Fitting a nanobody to a PadR family transcriptional regulator

A protein surface that mixes aromatic rings, charged side chains and exposed backbone poses a chemical problem: a binder must cover the greasy parts while compensating the polar groups for the water they lose. The site considered here, on a PadR family transcriptional regulator from unclassified Actinomycetota, spreads such a mixture across helices, strands and loops.

The target sequence is: MASGNVGDVSFGARSSYLRSCALLLLTEGPKHGYELLVQLSERGYGDADPGGLYRALRSMEEEGLVCSSWEYGDFGPARRVYAVTEQGVVELRDSVATMRDMRRRLSRFLRHYRNLADESLATESAARAS

The starting binder is a 116-residue nanobody (VHH): QVQLQESGGGLVQAGGSLRLSCVASGRTSSIDQMVWFRQAPGKERKFVAAIFFGTTLYAESVKGRFTISRDNAKNTVHLQMNSLKPEDTAVYYCHSYNEITDEQYWGKGTQVTVSS

Backbone model:
């Protein structure tokens, strides 16, 4: 993969992450779409992305991971309320396992990089002292 | 199809006030669900305030200072911004989502600059 195209890889990971964050928040109880949007933004789950969120919710509903119902107001427009399903909870648990594995791999990568950087500094310091 | 247009931005001293407006035109009542976002240069876009079928929500950083309201007669949503801080400097965008049609719309943005 080209270094200038890291965004494409991150987009795939970001999309999966956005879905997992939405599922996690819904385990707290049913929420309107814009409540999810507010909470995702306020909790630092990245850029505010209402289009991405609504697409993810629709996709997850089609997959059976969330469900929605209409909450009545007076005679005005109804609002969708989303809730996580049993299948959504299973999906979330699987996603958490994947995230833990990815964190381990990233930690290994960063430790390796640090060790190589430390070796370069040690070599540079020894050269200066000689 | 809906078109959103923001107005009311400008330069203001810290502690001052501005009133932003987002006018919706077209064949929909999309002002029932309107969200203000802001984006400072080089930063991620952040939620500011929302109005949602009479319910209002605010980002923690603006609570008590900003007020969102709706004028159905003019098909307009307002953001009253008081006690402005330099950190409020950003381009402010309005966004509308129609849950029935699954359509979303963005305005072009209005610049707010708060000088110290």
């Amino acid at each position: 993969m080209a270094s200038g195209n890291v965004g494409d890889v991150s987009f795939g990971a970001r999309s999966s992450y956005l879905r997992s964050c939405a599922l996690l928040l819904l385990t707290e109880g049913p929420k309107h779409g814009y409540e999810l949007l507010v909470q995702l933004s306020e909790r630092g789950y990245g850029d505010a992305d209402p289009g991405g969120l609504y697409r993810a919710l629709r996709s997850m509903e089609e997959e059976g991971l969330v469900c929605s119902s209409w909450e009545y107001g007076d005679f005005g427009p109804a609002r969708r309320v989303y809730a996580v399903t049993e299948q959504g909870v299973v999906e979330l648990r699987d996603s958490v396992a994947t995230m833990r594995d990815m964190r381990r791999r990233l930690s290994r990568f960063l430790r390796h990089y640090r060790n190589l950087a430390d070796e370069s500094l040690a070599t540079e310091s020894a050269a200066r002292a000689s | 199809q809906v078109q959103l247009q923001e107005s009311g931005g400008g330069l203001v001293q810290a502690g001052g006030s501005l009133r932003l407006s987002c006018v919706a035109s077209g064949r929909t009542s999309s002002i029932d669900q309107m969200v203000w976002f802001r984006q400072a240069p080089g930063k991620e876009r952040k939620f500011v305030a929302a109005i949602f079928f009479g319910t209002t929500l605010y980002a923690e950083s603006v609570k008590g200072r900003f007020t969102i309201s709706r004028d159905n007669a003019k098909n307009t949503v307002h953001l009253q911004m008081n006690s402005l801080k330099p950190e409020d400097t950003a381009v402010y965008y309005c966004h509308s989502y129609n849950e029935i049609t699954d359509e979303q719309y963005w305005g072009k943005g209005t610049q707010v600059t708060v000088s110290s």

Residues are numbered sequentially along each chain, not by an antibody convention. All structures and binding outcomes below are computed predictions, not measurements.

The first design carries F52V, in the binder's CDR2 loop. The starting nanobody cannot be placed reliably on the target, so F52 has no assignable partners. Modeling suggests that, upon F52V, the binder loses affinity. The variant's placement is also uncertain, leaving no structural explanation, and the start remains the running best.

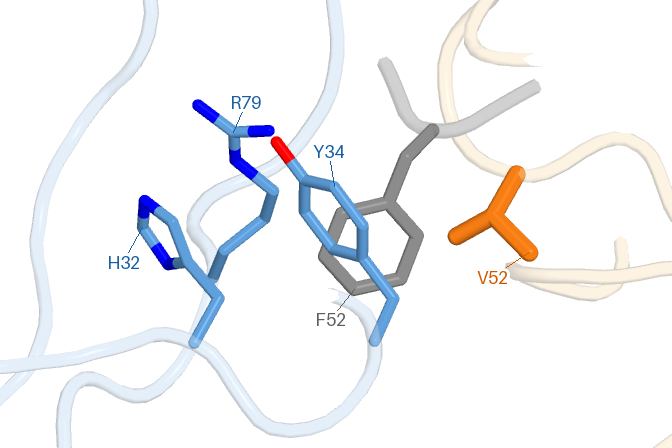
F52V is shown near target H32, Y34 and R79, with the old side chain gray, the new one orange and the target's residues blue. Throughout, dashed lines are the polar contacts of just the one model drawn; the text goes by what most predictions agree on, which may be fewer bonds.

F52Q replaces the same ring, its partners unknown, with a polar amide. This mutation is predicted to weaken affinity for the target. Again no dependable binding geometry emerges to say why, and it is dropped.

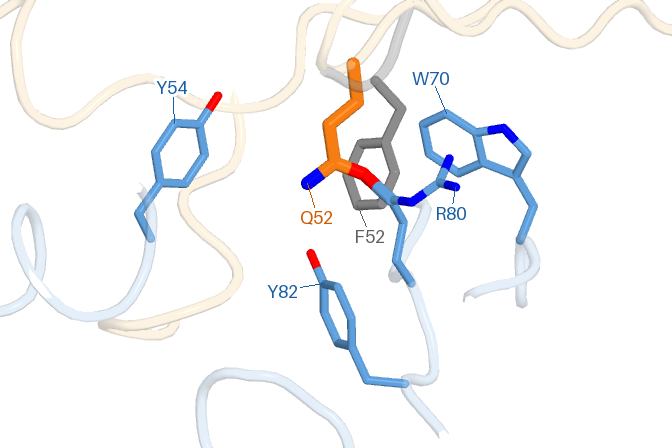
F52Q is shown with target Y54, W70, R80 and Y82, the old binder laid onto the new pose.

In CDR3, Y97K puts a flexible cation in place of a tyrosine whose contacts are likewise undefined. The variant's predicted grip is looser than that of the start. Its position on the target is unresolved, so the cause stays open, and tyrosine is kept.

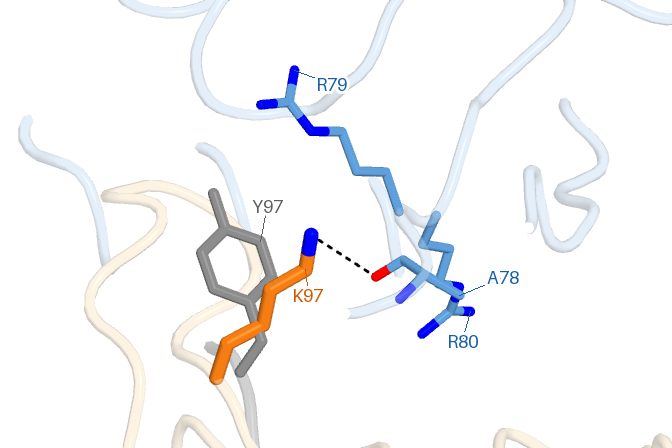
Y97K is shown with target A78, R79 and R80, the old binder laid onto the new pose.

F53D exchanges another CDR2 phenylalanine, also without established partners, for a short acid. What F53D does, in the model, is boost binding. The nanobody now takes a definite position, with D53 hydrogen bonding to the backbone of target G76 and resting against G76 and P77. A carboxylate may anchor this loop through polar contact that a phenyl ring cannot offer. This design becomes the running best.

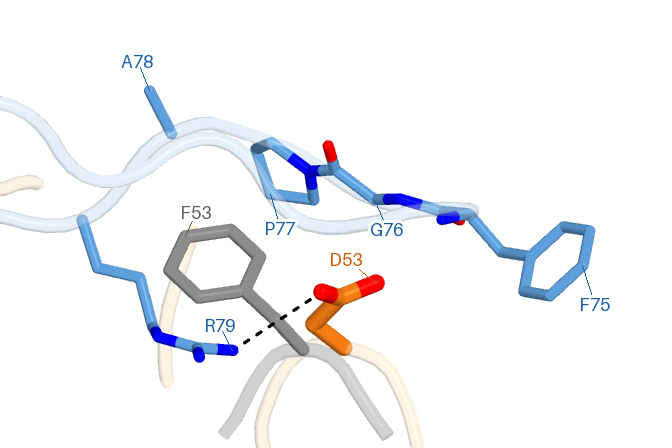
F53D is shown with target F75, G76, P77, A78 and R79.

On that background, Q33V alters a CDR1 glutamine that hydrogen bonds to target Y54. Modeling suggests that the binder loses a great deal of affinity. It can no longer be placed with confidence. Valine is shorter and its side chain cannot hydrogen bond, so the link to Y54 probably helps set the binder's orientation. Glutamine stays.

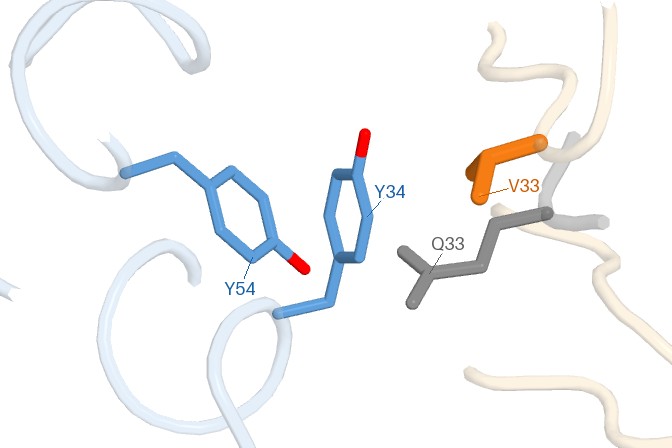
Q33V is shown with target Y34 and Y54.

Y97L changes the CDR3 tyrosine, which in the running best lies against target Y54. The mutation weakens predicted affinity and is set aside. Leucine still reaches Y54, but binder D53 no longer packs against target G76 and P77, and binder L57 parts from target Y34. The larger ring may hold the nanobody at an angle that keeps CDR2 seated.

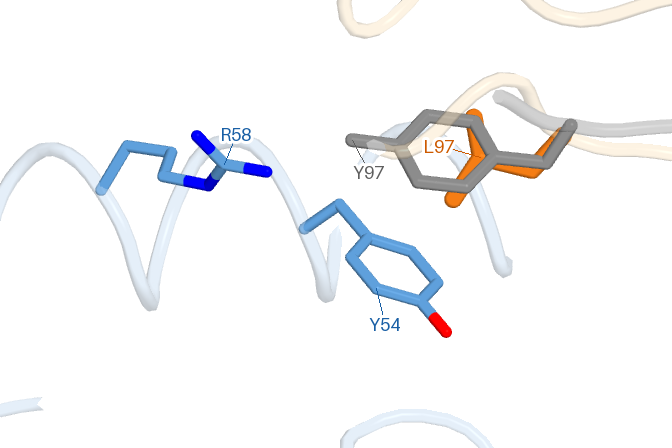
Y97L is shown with target Y54 and R58.

D102E lengthens a CDR3 acid that forms a salt bridge with target R58. The variant's computed grip is about as tight as before. Glutamate pairs with both R58 and R80 of the target, while binder D53 slips off target P77. The gain and loss may offset each other, and aspartate is retained.

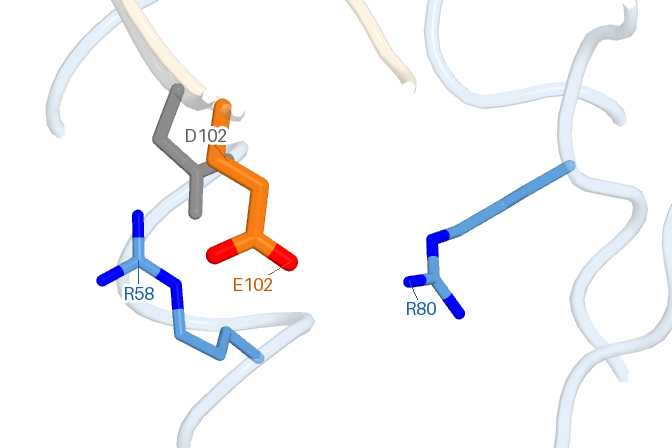
D102E is shown with target R58 and R80.

Q104E gives a negative charge to a CDR3 residue that only grazes target P50, G51 and R55. Its predicted effect is to boost binding. E104 hydrogen bonds to the backbone of G51, and binder E99 gains packing against target Y54 and R80 and a hydrogen bond to target Y82, although binder D53 releases target G76. A carboxylate is a stronger acceptor than an amide, and it plausibly settles CDR3 as a whole. F53D+Q104E is now the running best.

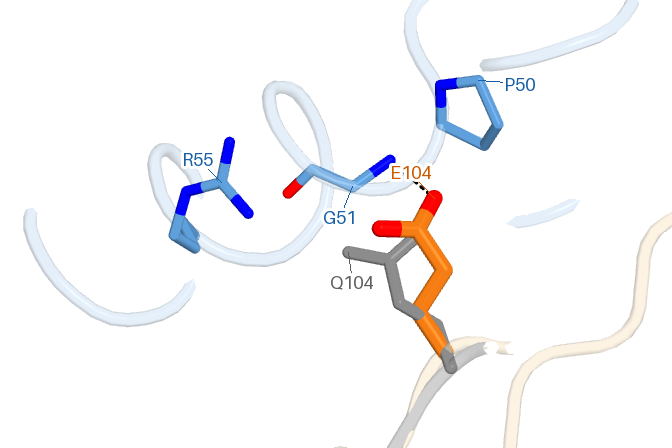
Q104E is shown with target P50, G51 and R55.

I100Y introduces an aromatic ring where a CDR3 isoleucine leans on target W70. Modeling suggests that the binder roughly retains its affinity. Tyrosine also leans on W70, and binder D53 recovers its hydrogen bond to the backbone of target G76, apparently to little net benefit. The mutation is not carried forward.

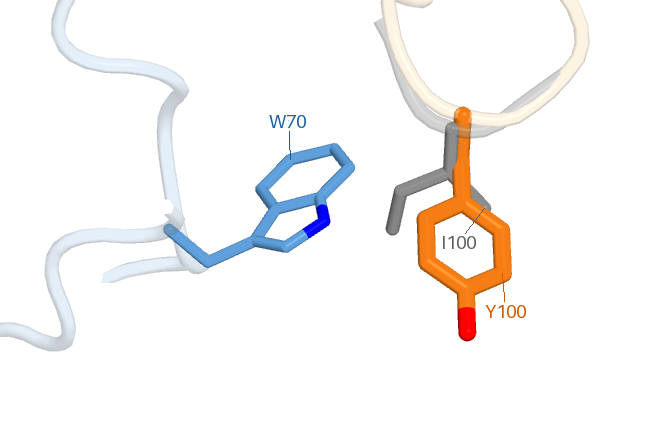
I100Y is shown with target W70.

L57A trims a CDR2 leucine that touches target Y34. This leaves predicted affinity essentially as it is. Alanine merely brushes target V38, which suggests that the leucine's contact with Y34 contributes little. The running best is unchanged.

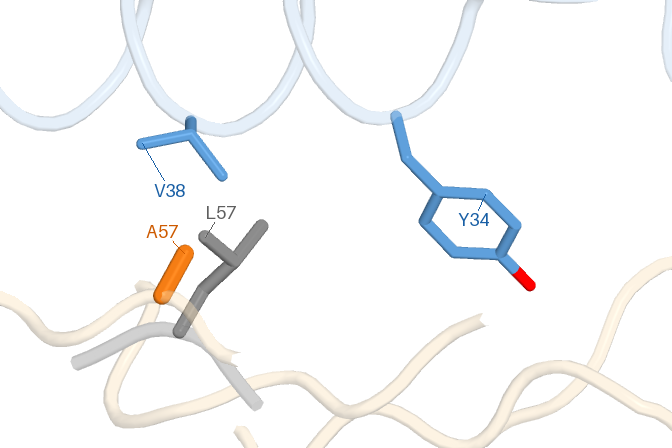
L57A is shown with target Y34 and V38.

Y97D substitutes a small acid for the CDR3 ring that lies against target Y54. The variant's predicted grip is far looser than before, and no trustworthy placement remains. Aspartate probably gives up the packing and leaves a charge beside an aromatic face. With lysine and leucine also unfavorable, the position appears to prefer a broad ring, and Y97 stays.

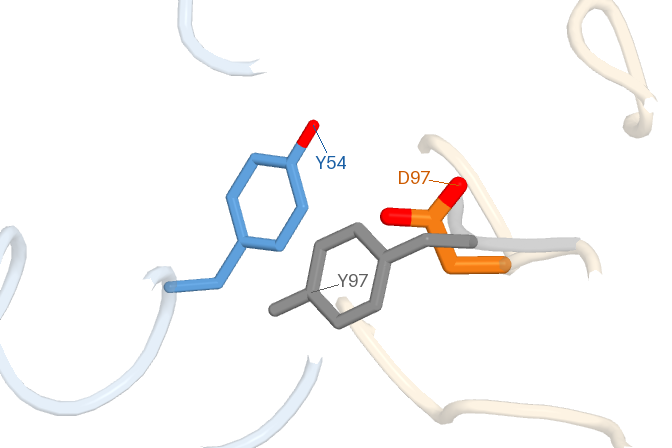
Y97D is shown with target Y54, the variant laid onto the earlier design's pose.

I100N places a polar amide at the CDR3 position that contacts target W70. What it does, by prediction, is leave binding about as it was. Asparagine keeps the contact, as tyrosine does, so the position seems to demand little in size or polarity. Isoleucine remains in the running best.

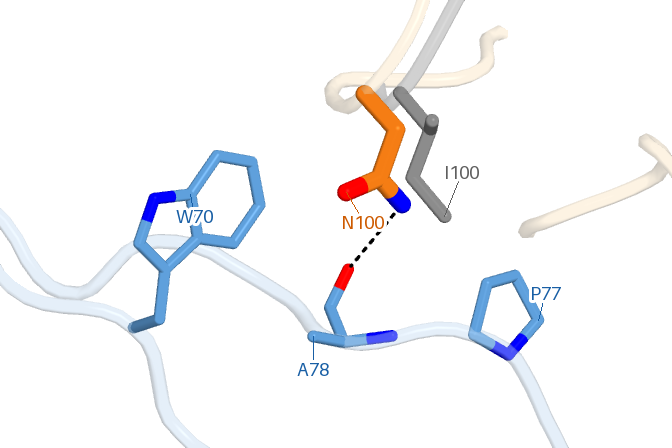
I100N is shown with target W70, P77 and A78.

L57V shortens the CDR2 leucine next to target Y34 while keeping a branched hydrocarbon. Modeling suggests that the binder holds about the same affinity. Valine rests on target V38 instead. Taken with the alanine result, this implies that neither contact is decisive, and leucine is kept.

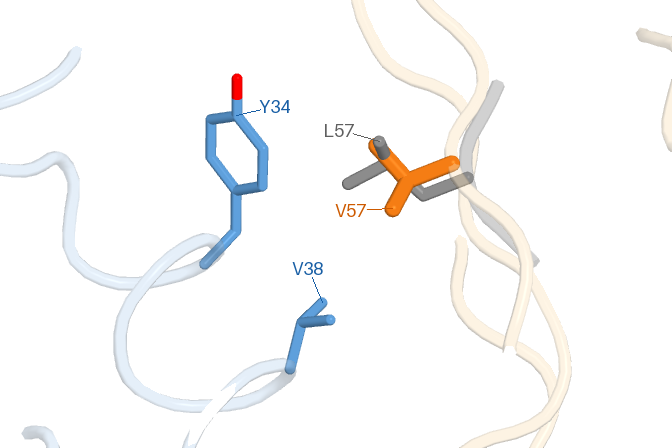
L57V is shown with target Y34 and V38.

F52V is next made on F53D+Q104E, where the CDR2 phenylalanine sits against target Y34 and R79. Here the mutation improves predicted affinity, and it joins the running best. Valine touches the same residues, so the contacts alone do not explain the gain. Since the same mutation is unfavorable in the starting nanobody, a compact side chain may help only once the other mutations have seated the binder.

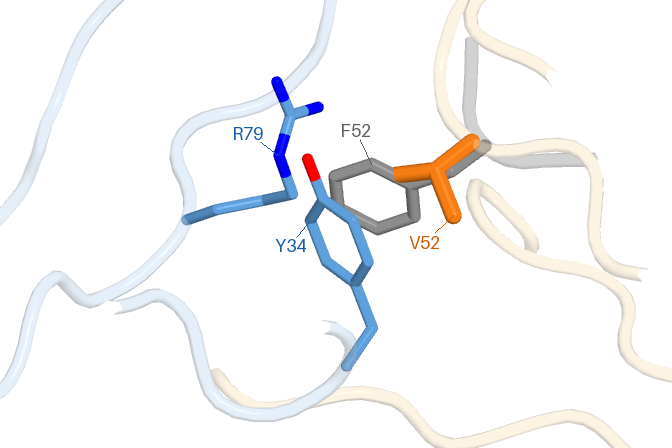
F52V is shown with target Y34 and R79.

E99Y replaces a CDR3 glutamate that packs against target Y54, W70 and R80 and hydrogen bonds to Y82 and the backbone of R80. The variant's modeled grip is much looser, and it is discarded. Tyrosine touches Y54 and W70 and hydrogen bonds to Y54, but the links to R80 and Y82 vanish. Binder F47 leaves target E42, and binder D53 loses a salt bridge with target R79. New packing, of binder D53 on target G76 and P77 and of binder D102 on target R58, evidently does not compensate. The bulky ring likely shifts the binder while failing to replace the carboxylate's hydrogen bonds.

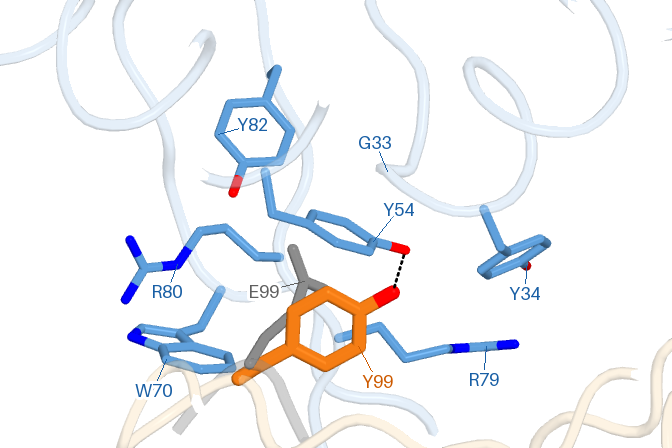
E99Y is shown with target residues including Y54, W70, R79, R80 and Y82.

H95M swaps a CDR3 histidine lying on target P50 for a flexible thioether chain. Its predicted effect is to reduce binding sharply, so histidine stays. Methionine still meets P50, and binder D102 gains packing on target R58, but binder D32, F47 and E99 lose their packing on target P77, E42 and W70, respectively. Such scattered losses suggest that the flat, rigid imidazole supports the alignment of the whole interface.

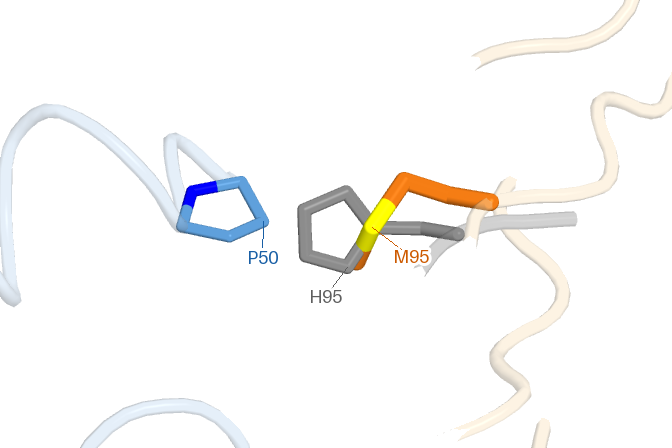
H95M is shown with target P50.

The best design overall is F52V+F53D+Q104E, which has a confidently modeled interface and is predicted to bind far better than the start. Its sequence is: QVQLQESGGGLVQAGGSLRLSCVASGRTSSIDQMVWFRQAPGKERKFVAAIVDGTTLYAESVKGRFTISRDNAKNTVHLQMNSLKPEDTAVYYCHSYNEITDEEYWGKGTQVTVSS

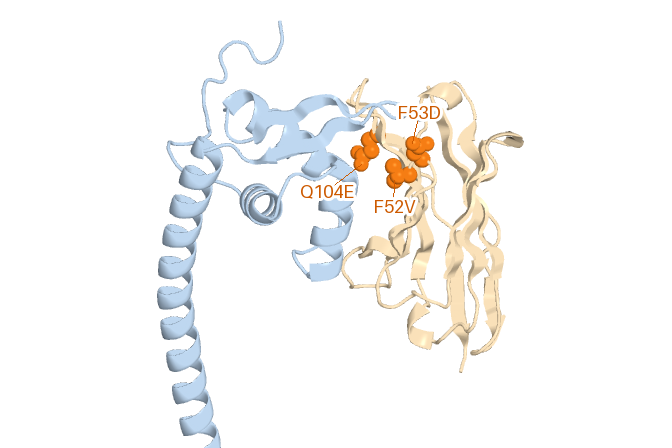
The whole final complex is shown with the target pale blue, the binder pale orange and the side chains changed by F52V+F53D+Q104E as orange spheres.

For this target, the predictions favor well-placed acids around a closely fitted aromatic contact. The binder's D53 pairs with target R79, its E104 bonds to the backbone of target G51, and its E99 bonds to target Y82 and the R80 backbone. Either acid at binder position 102 serves target R58. Target Y54 is best met by a hydrogen-bonding glutamine at 33 and a tyrosine at 97, and target P50 by histidine at 95. Valine is favored over phenylalanine at 52 once D53 and E104 are present.

The binder's framework also takes part, although no mutation tests it: F37 and W106 flank target P50, while E44, R45, F47 and E60 meet the target stretch from V38 to A48. Binder positions 57 and 100 tolerate the substitutions tried but gain nothing from them. The predictions argue against phenylalanine at 53, valine at 33, methionine at 95, tyrosine at 99, and removing the ring at 97, especially in exchange for a small acid.